Substitutions in a minibinder against a repressor domain protein

Target sequence, from a repressor domain protein: MTENNKTMVTVFESKDFGKVRTVDIDNKIYFCGSDVAKALGYSRPADAITSHCKGVCVLPTPSAGGVQKTKFISEGDVYRLIAHSKLPSAERFESWIFDEVLPTIHKTGSYIAAGSEKTMN

Starting binder, 80 residues: SNLLLKYLSSLNLKDSPDAPAARALFLIYANRILDAKEKGEDFSSKNIDKLKKDLKKFKISDENAKKVIKVIKKFQKELQ

Co-folded model of the target and the binder:
């Protein structure tokens, strides 16, 4: 079902960190930069991205009947934001991303074929 | 599912910086065609015009934009 109507965006949610949008383009995982910066407690997410991220990929995301530009950052840029965060919760955010979110994405990506073969891609 | 993936792989986009965004626009609009079919609605020519505007907005090359539009129209026709 979801594969037939799959959007690019997968949303992960945590009580502690809120919602973090992710996309998989050409087998690379990108994270919505503002969602990550907000979860890490940066008071100005756009500035944090400019200051700490090496490359921003602007991708189209669906909006109410339209398409908007959304800034996505790489896994490496997520780590750079974690490393520069001054919040005590940064270690818990790191654990959530790397121990839960990324493994789930990799497992789900391997289970793409809806209702049939599920171990590839 | 398999139909969407078939058309995605048939895009054959030129490997250039705009390809990820072009692929993303294809997926957004292909899913809109699927949603319209599920609801019994027609995917009108106005939506093709919106796709063309979005391709320009994301600075998709003329070559890749033509490929996206061509495959979207084929996908729409297949589902009619």
């Amino acid at each position: 079902m979801t594969e037939n109507n799959k959007t690019m965006v997968t949303v992960f949610e945590s009580k502690d960190f809120g919602k973090v949008r992710t996309v998989d383009i050409d087998n690379k995982i990108y994270f919505c930069g503002s969602d990550v910066a907000k979860a890490l407690g940066y008071s100005r997410p756009a500035d944090a991205i400019t200051s700490h991220c090496k490359g921003v990929c602007v991708l189209p995301t669906p909006s109410a009947g339209g398409v908007q530009k959304t800034k996505f950052i790489s896994e490496g840029d997520v780590y750079r934001l974690i490393a520069h965060s001054k919040l005590p919760s940064a270690e818990r955010f790191e654990s959530w991303i790397f121990d839960e979110v990324l493994p789930t994405i990799h497992k789900t990506g391997s289970y793409i074929a809806a209702g049939s073969e599920k171990t590839m891609n | 599912s398999n139909l969407l993936l078939k058309y995605l792989s048939s895009l054959n986009l030129k490997d250039s910086p705009d390809a990820p965004a072009a692929r993303a626009l294809f997926l957004i609009y292909a899913n809109r065609i699927l949603d319209a079919k599920e609801k019994g609605e027609d995917f009108s020519s106005k939506n093709i015009d919106k796709l063309k505007k979005d391709l320009k907005k994301f600075k998709i090359s003329d070559e890749n934009a033509k490929k996206v539009i061509k495959v979207i129209k084929k996908f729409q026709k297949e589902l009619q």

The target site comprises strand residues T7 to V9, I25, V58 to S63 and G66 to K69, plus loop residues N5, K6 and G65. The binder faces it with helices 2 and 3. All structures and binding effects here come from prediction, and none is measured. Every substitution is in the binder, and each candidate is built on and compared with the running best, initially the starting design.

Problem: What does I28L, in helix 2, do?

Solution: Predicted binding is much weaker. I28 nestles against target P60, T61, P62 and V67, whereas the leucine variant cannot be placed reliably. Both side chains are equally large and nonpolar, so isoleucine's branching near the backbone probably matters.

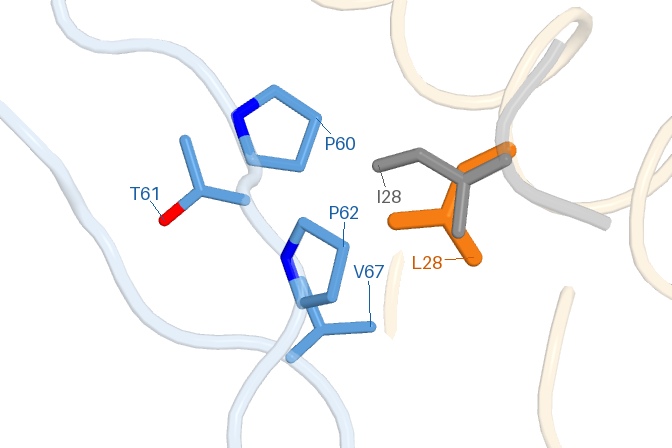
I28L beside target P60, T61, P62 and V67, with the old side chain gray, the new one orange and target residues blue. Throughout, dashed lines are the polar contacts of just the one model drawn; only those that persist from model to model count as bonds in the text.

Problem: How do L5Q and L8A in helix 1 fare with A24L and L27Q in helix 2?

Solution: The calculation favors this candidate, which becomes the running best. A24 touches target P60, and the longer leucine also reaches L59, plausibly burying more nonpolar surface. Position 27 trades packing on target M8 for a graze of T7, while positions 5 and 8 stay off the interface. As the pose shifts, binder A21 meets target P60 and binder R23 loses its salt bridge to target D26. No one substitution can take the credit.

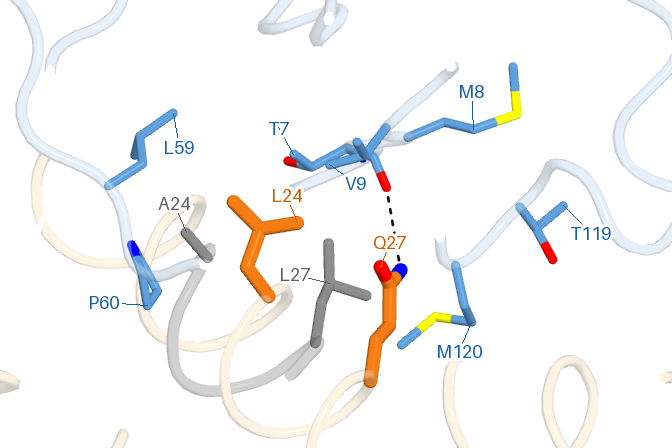
A24L and L27Q near target T7, M8, L59 and P60.

Problem: What follows from L4R, L13Y, L24I and L25K?

Solution: A large predicted loss results, with no dependable pose. Positions 4 and 13 have no lasting contacts to lose, but L24 rests on target L59 and P60, and L25 on P60 and V67. Reshaping one leucine and replacing the other with a charge may spoil that nonpolar fit.

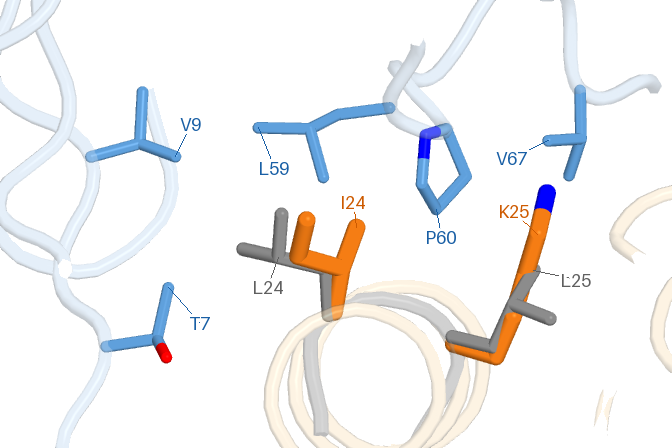
L24I and L25K, overlaid on the earlier pose, near target L59, P60 and V67.

Problem: Does the loop substitution K14R change anything?

Solution: Predicted binding is about the same, and K14 stays. Both residues are positively charged, and neither steadily touches the target.

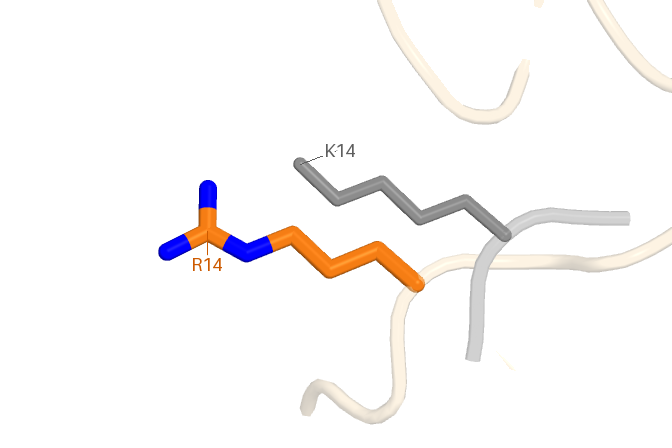
K14R, with no target residue close enough to draw.

Problem: What about Q27R and R32Y in helix 2, with D54V and F58H in helix 3?

Solution: The calculation strongly disfavors them and finds no reliable pose. In the running best, Q27 only grazes target T7, but R32 hydrogen-bonds to the target's G66 backbone, D54 touches V67, and F58 covers L59, P60, V67 and K69. The smaller, more polar histidine may replace F58 poorly, though the other substitutions could contribute.

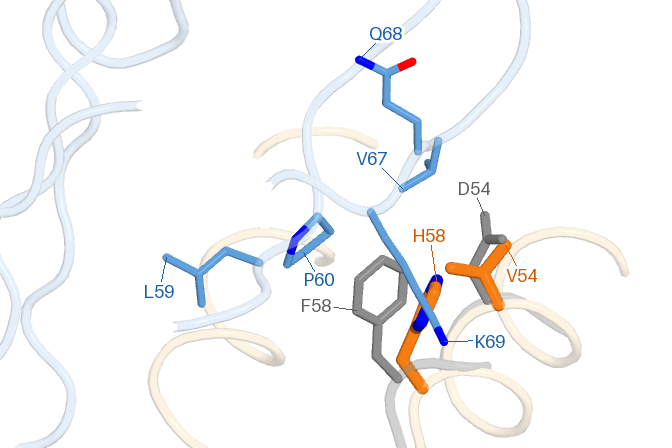
F58H and D54V, overlaid on the earlier pose, near target L59, P60, V67 and K69.

Problem: How does a candidate with Q5V, R23Y, Y29W and N31D compare?

Solution: It is roughly level in predicted binding and is not adopted. Position 23 exchanges packing on target K6 for a light touch on T7, position 29 still skims V67, and D31 just reaches M120. Position 5 stays clear. Such marginal contacts suggest a tolerant rim.

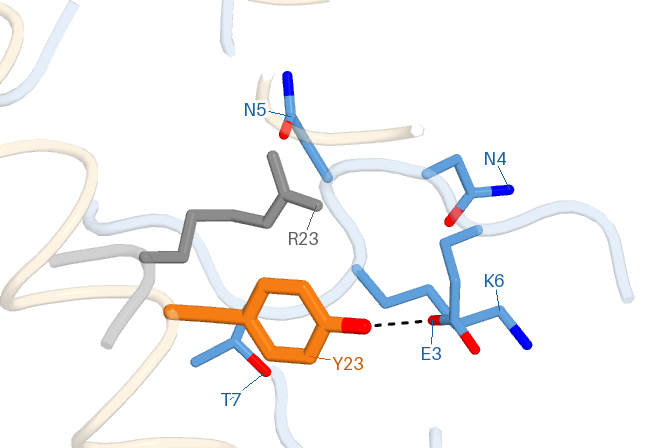
R23Y near target N5, K6 and T7.

Problem: What happens with P20L, L24Q, R32Y and F58N?

Solution: Predicted binding is far weaker. In a shifted pose, L20 keeps target I25, but Q24 trades L59 for T7 while retaining P60. Y32 loses the hydrogen bond to target G66, and N58 holds only P60 from phenylalanine's broad patch. Binder K57 gains a backbone hydrogen bond to target K69, apparently too little to offset the lost nonpolar packing.

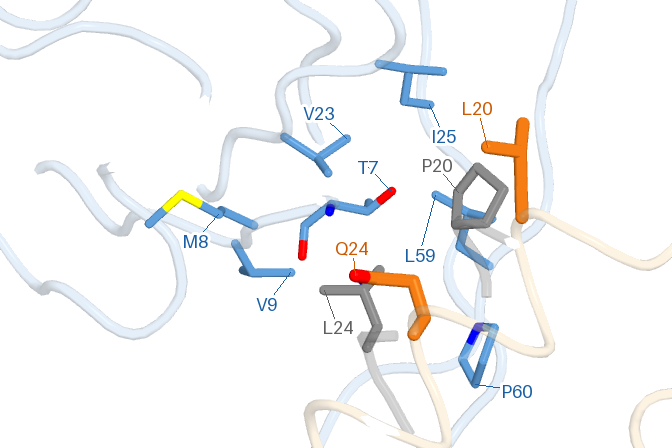
L24Q and P20L near target T7, I25, L59 and P60.

Problem: Where do Q5R, Y29E, D54E and F58T lead?

Solution: They bring a large predicted loss and an uncertain pose. Position 5 is off the interface, while Y29 grazes target V67 and D54 leans on it. Threonine is probably too small to cover the target's L59, P60, V67 and K69 as F58 does, but it is not tested alone.

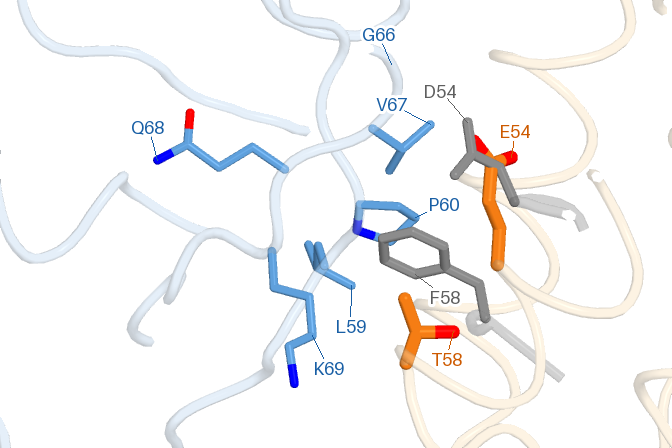
F58T and D54E near target L59, P60, V67 and K69.

Problem: What is the effect of P20Y, L24T, K50H and F58N?

Solution: This candidate is heavily disfavored by the calculation, and its placement is unresolved. P20 sits on target I25, and K50 scarcely reaches G65. L24 and F58 both cover target L59 and P60, so making both smaller and polar is a likely cause.

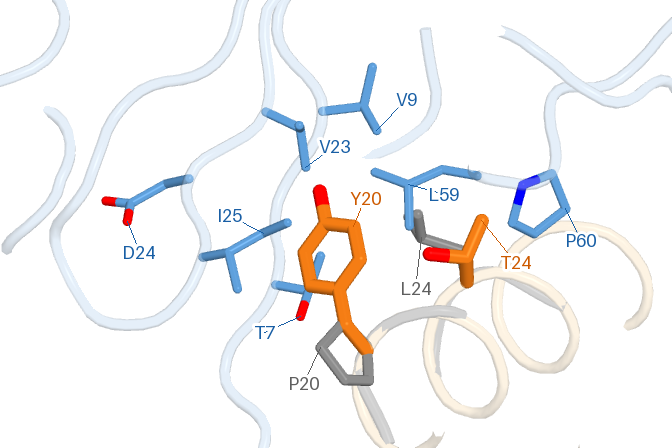
P20Y and L24T, overlaid on the earlier pose, near target I25, L59 and P60.

Problem: How do Q27W, Y29L, R32S and F58E fare?

Solution: Predicted binding falls sharply, leaving no trustworthy pose. Q27 and Y29 have only faint contacts to lose. Serine, however, is probably too short for R32's hydrogen bond to target G66, and glutamate would bring charge to the largely nonpolar patch under F58.

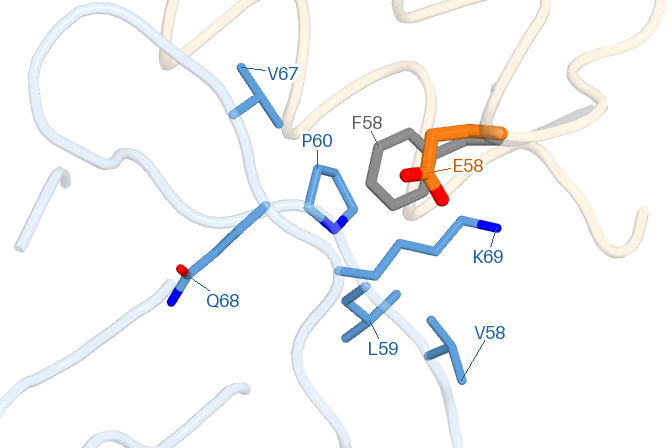
F58E, overlaid on the earlier pose, near target L59, P60, V67 and K69.

Problem: What does D15N, in a loop, do?

Solution: The calculation sees little difference, so D15 remains. Neither residue holds a target contact, which may be why removing the charge hardly matters.

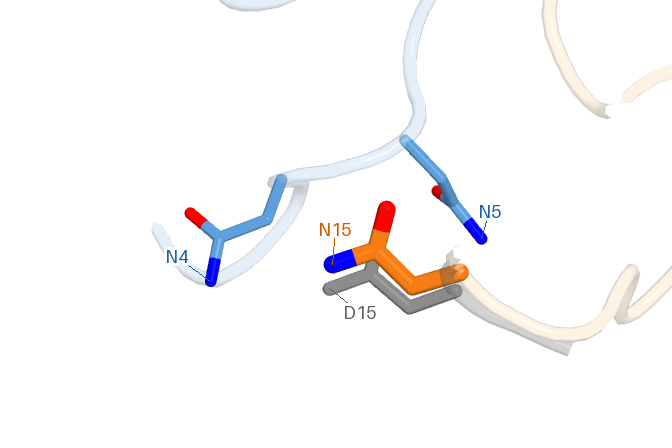
D15N near target N4 and N5.

Problem: What does L25R do in helix 2?

Solution: The predicted loss is large, and the pose becomes unreliable. L25 lies against target P60 and V67, which offer a charged arginine no side-chain partner.

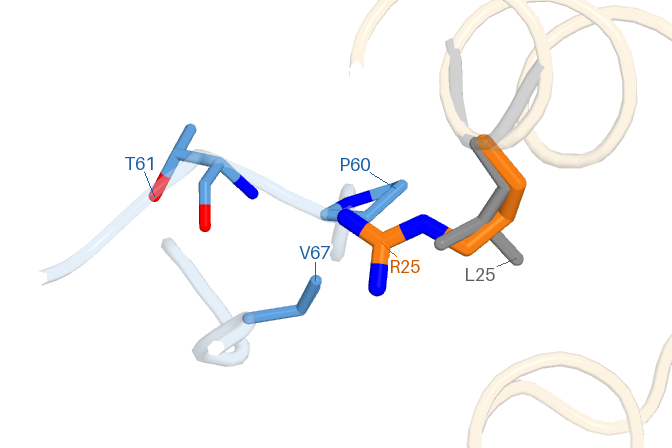
L25R, overlaid on the earlier pose, near target P60, T61 and V67.

Problem: And L25Y at the same position?

Solution: Predicted binding is again much weaker, without a settled pose. Tyrosine is uncharged, so charge alone cannot explain the losses here. The space by target P60 and V67 seems to suit a compact aliphatic side chain.

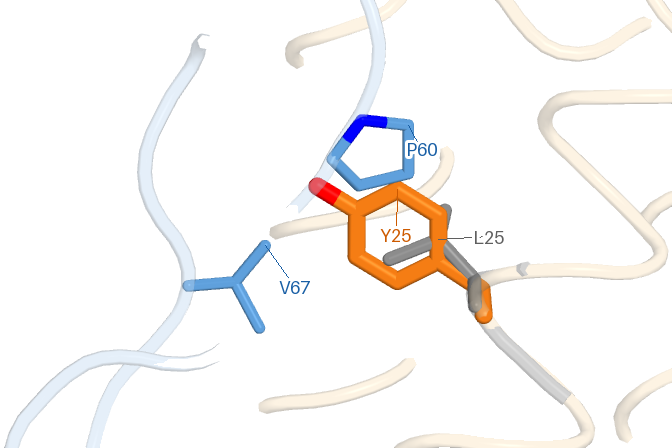
L25Y, overlaid on the earlier pose, near target P60 and V67.

Problem: What comes of L13V, N31V, R32L and D54E?

Solution: Predicted binding is weaker. Positions 13 and 31 have no steady contact before or after, and E54 keeps D54's contact with target V67. Leucine cannot form R32's hydrogen bond to target G66, and as the pose shifts, binder K57 loses its bond to the target's V67 backbone. These missing bonds may explain the decline.

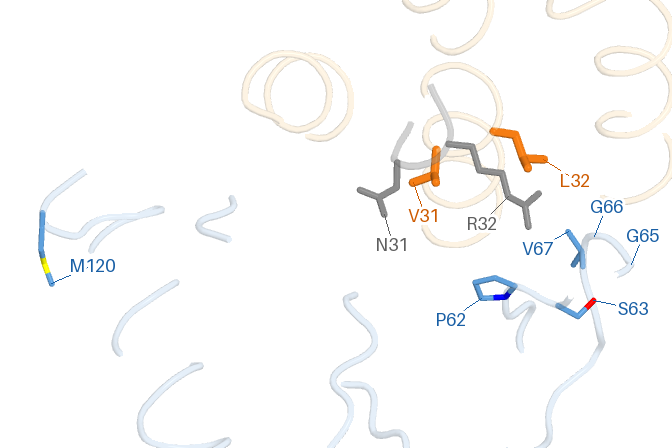
R32L and N31V near target P62, G66 and V67.

Problem: How does A21S, in helix 2, compare?

Solution: It gives a predicted gain and becomes the running best. Alanine and serine both sit against target P60, and no new hydrogen bond appears, so the contacts leave the gain unexplained.

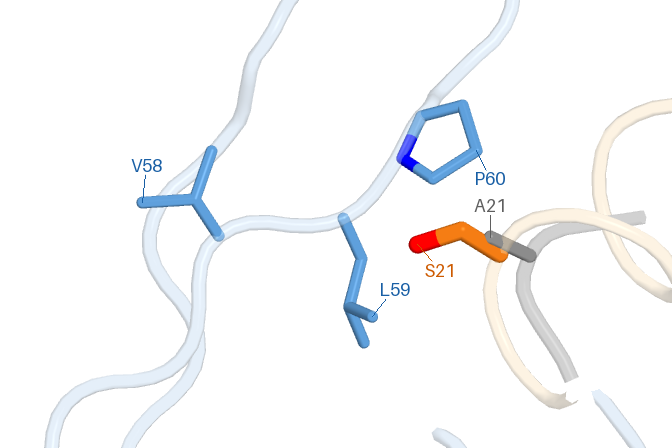
A21S near target V58, L59 and P60.

Problem: What results from N12E, Y29M, R32F and D54P?

Solution: The calculation strongly disfavors this candidate, which binds in a different modelled pose. F32 gives up the bond to target G66 and lies against R21, T61, P62, T70 and F72. M29 moves from target V67 to P62, P54 adds P60 to V67, and position 12 stays clear. New contacts need not mean a better fit, and proline may also distort helix 3.

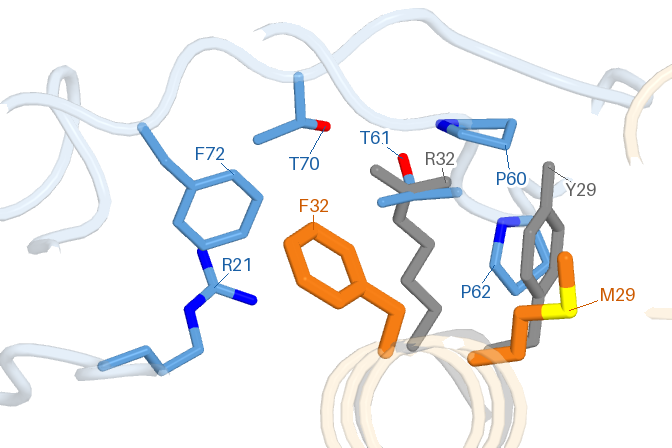
R32F and Y29M, with the old binder overlaid on the new pose, near target R21, P62, T70 and F72.

Problem: What does Y29F do on its own?

Solution: Predicted binding is essentially unchanged, and Y29 is kept. Phenylalanine meets target V67 more fully than tyrosine does, but neither that contact nor the hydroxyl seems decisive.

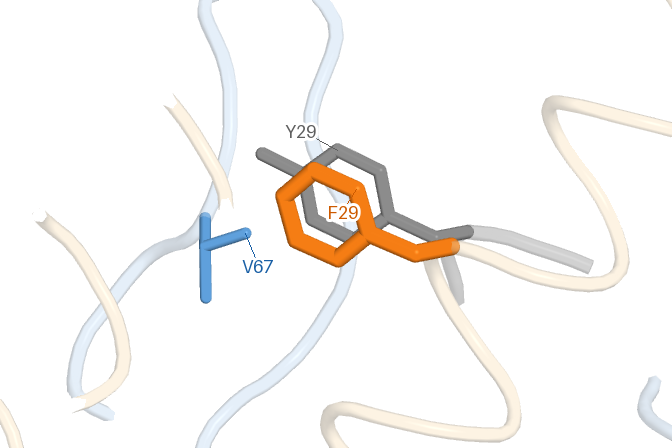
Y29F beside target V67.

Problem: What is the effect of P20A, in helix 2?

Solution: The calculation shows no clear preference, so P20 stays. Alanine also rests on target I25, suggesting that the proline ring is dispensable.

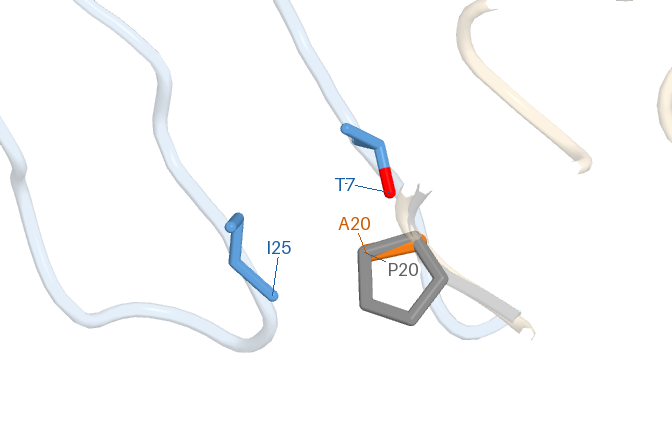
P20A near target T7 and I25.

The best design overall carries L5Q, L8A, A21S, A24L and L27Q. Its predicted binding is far stronger than the starting design's, and its interface is modelled with confidence.

Final binder sequence: SNLLQKYASSLNLKDSPDAPSARLLFQIYANRILDAKEKGEDFSSKNIDKLKKDLKKFKISDENAKKVIKVIKKFQKELQ

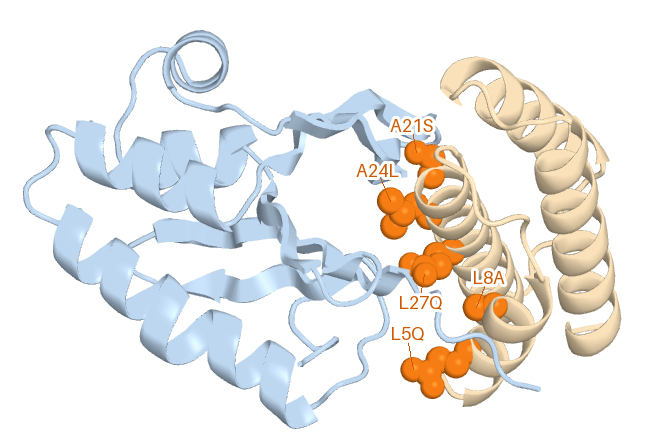
The final complex, with the target pale blue, the binder pale orange and side chains that differ from the start as orange spheres.

For this target, the predictions favor closely fitted nonpolar side chains around its L59, P60 and V67. On the binder, that means isoleucine rather than leucine at 28, and leucine rather than a charged or aromatic residue at 25. Leucine at 24 and phenylalanine at 58 also appear important, although the evidence comes only from grouped substitutions. Serine is favored over alanine at 21.

Around this core, binder Q27, R32 and K57 hydrogen-bond to the target backbone at T7, G66 and V67 respectively, and D54 rests on V67. Every candidate replacing R32 or D54 is disfavored, though always with other substitutions present. Binder positions 14, 15, 20 and 29 tolerate modest changes. The predictions chiefly warn against adding charge or polarity to the core, reshaping I28, or giving up the backbone hydrogen bonds.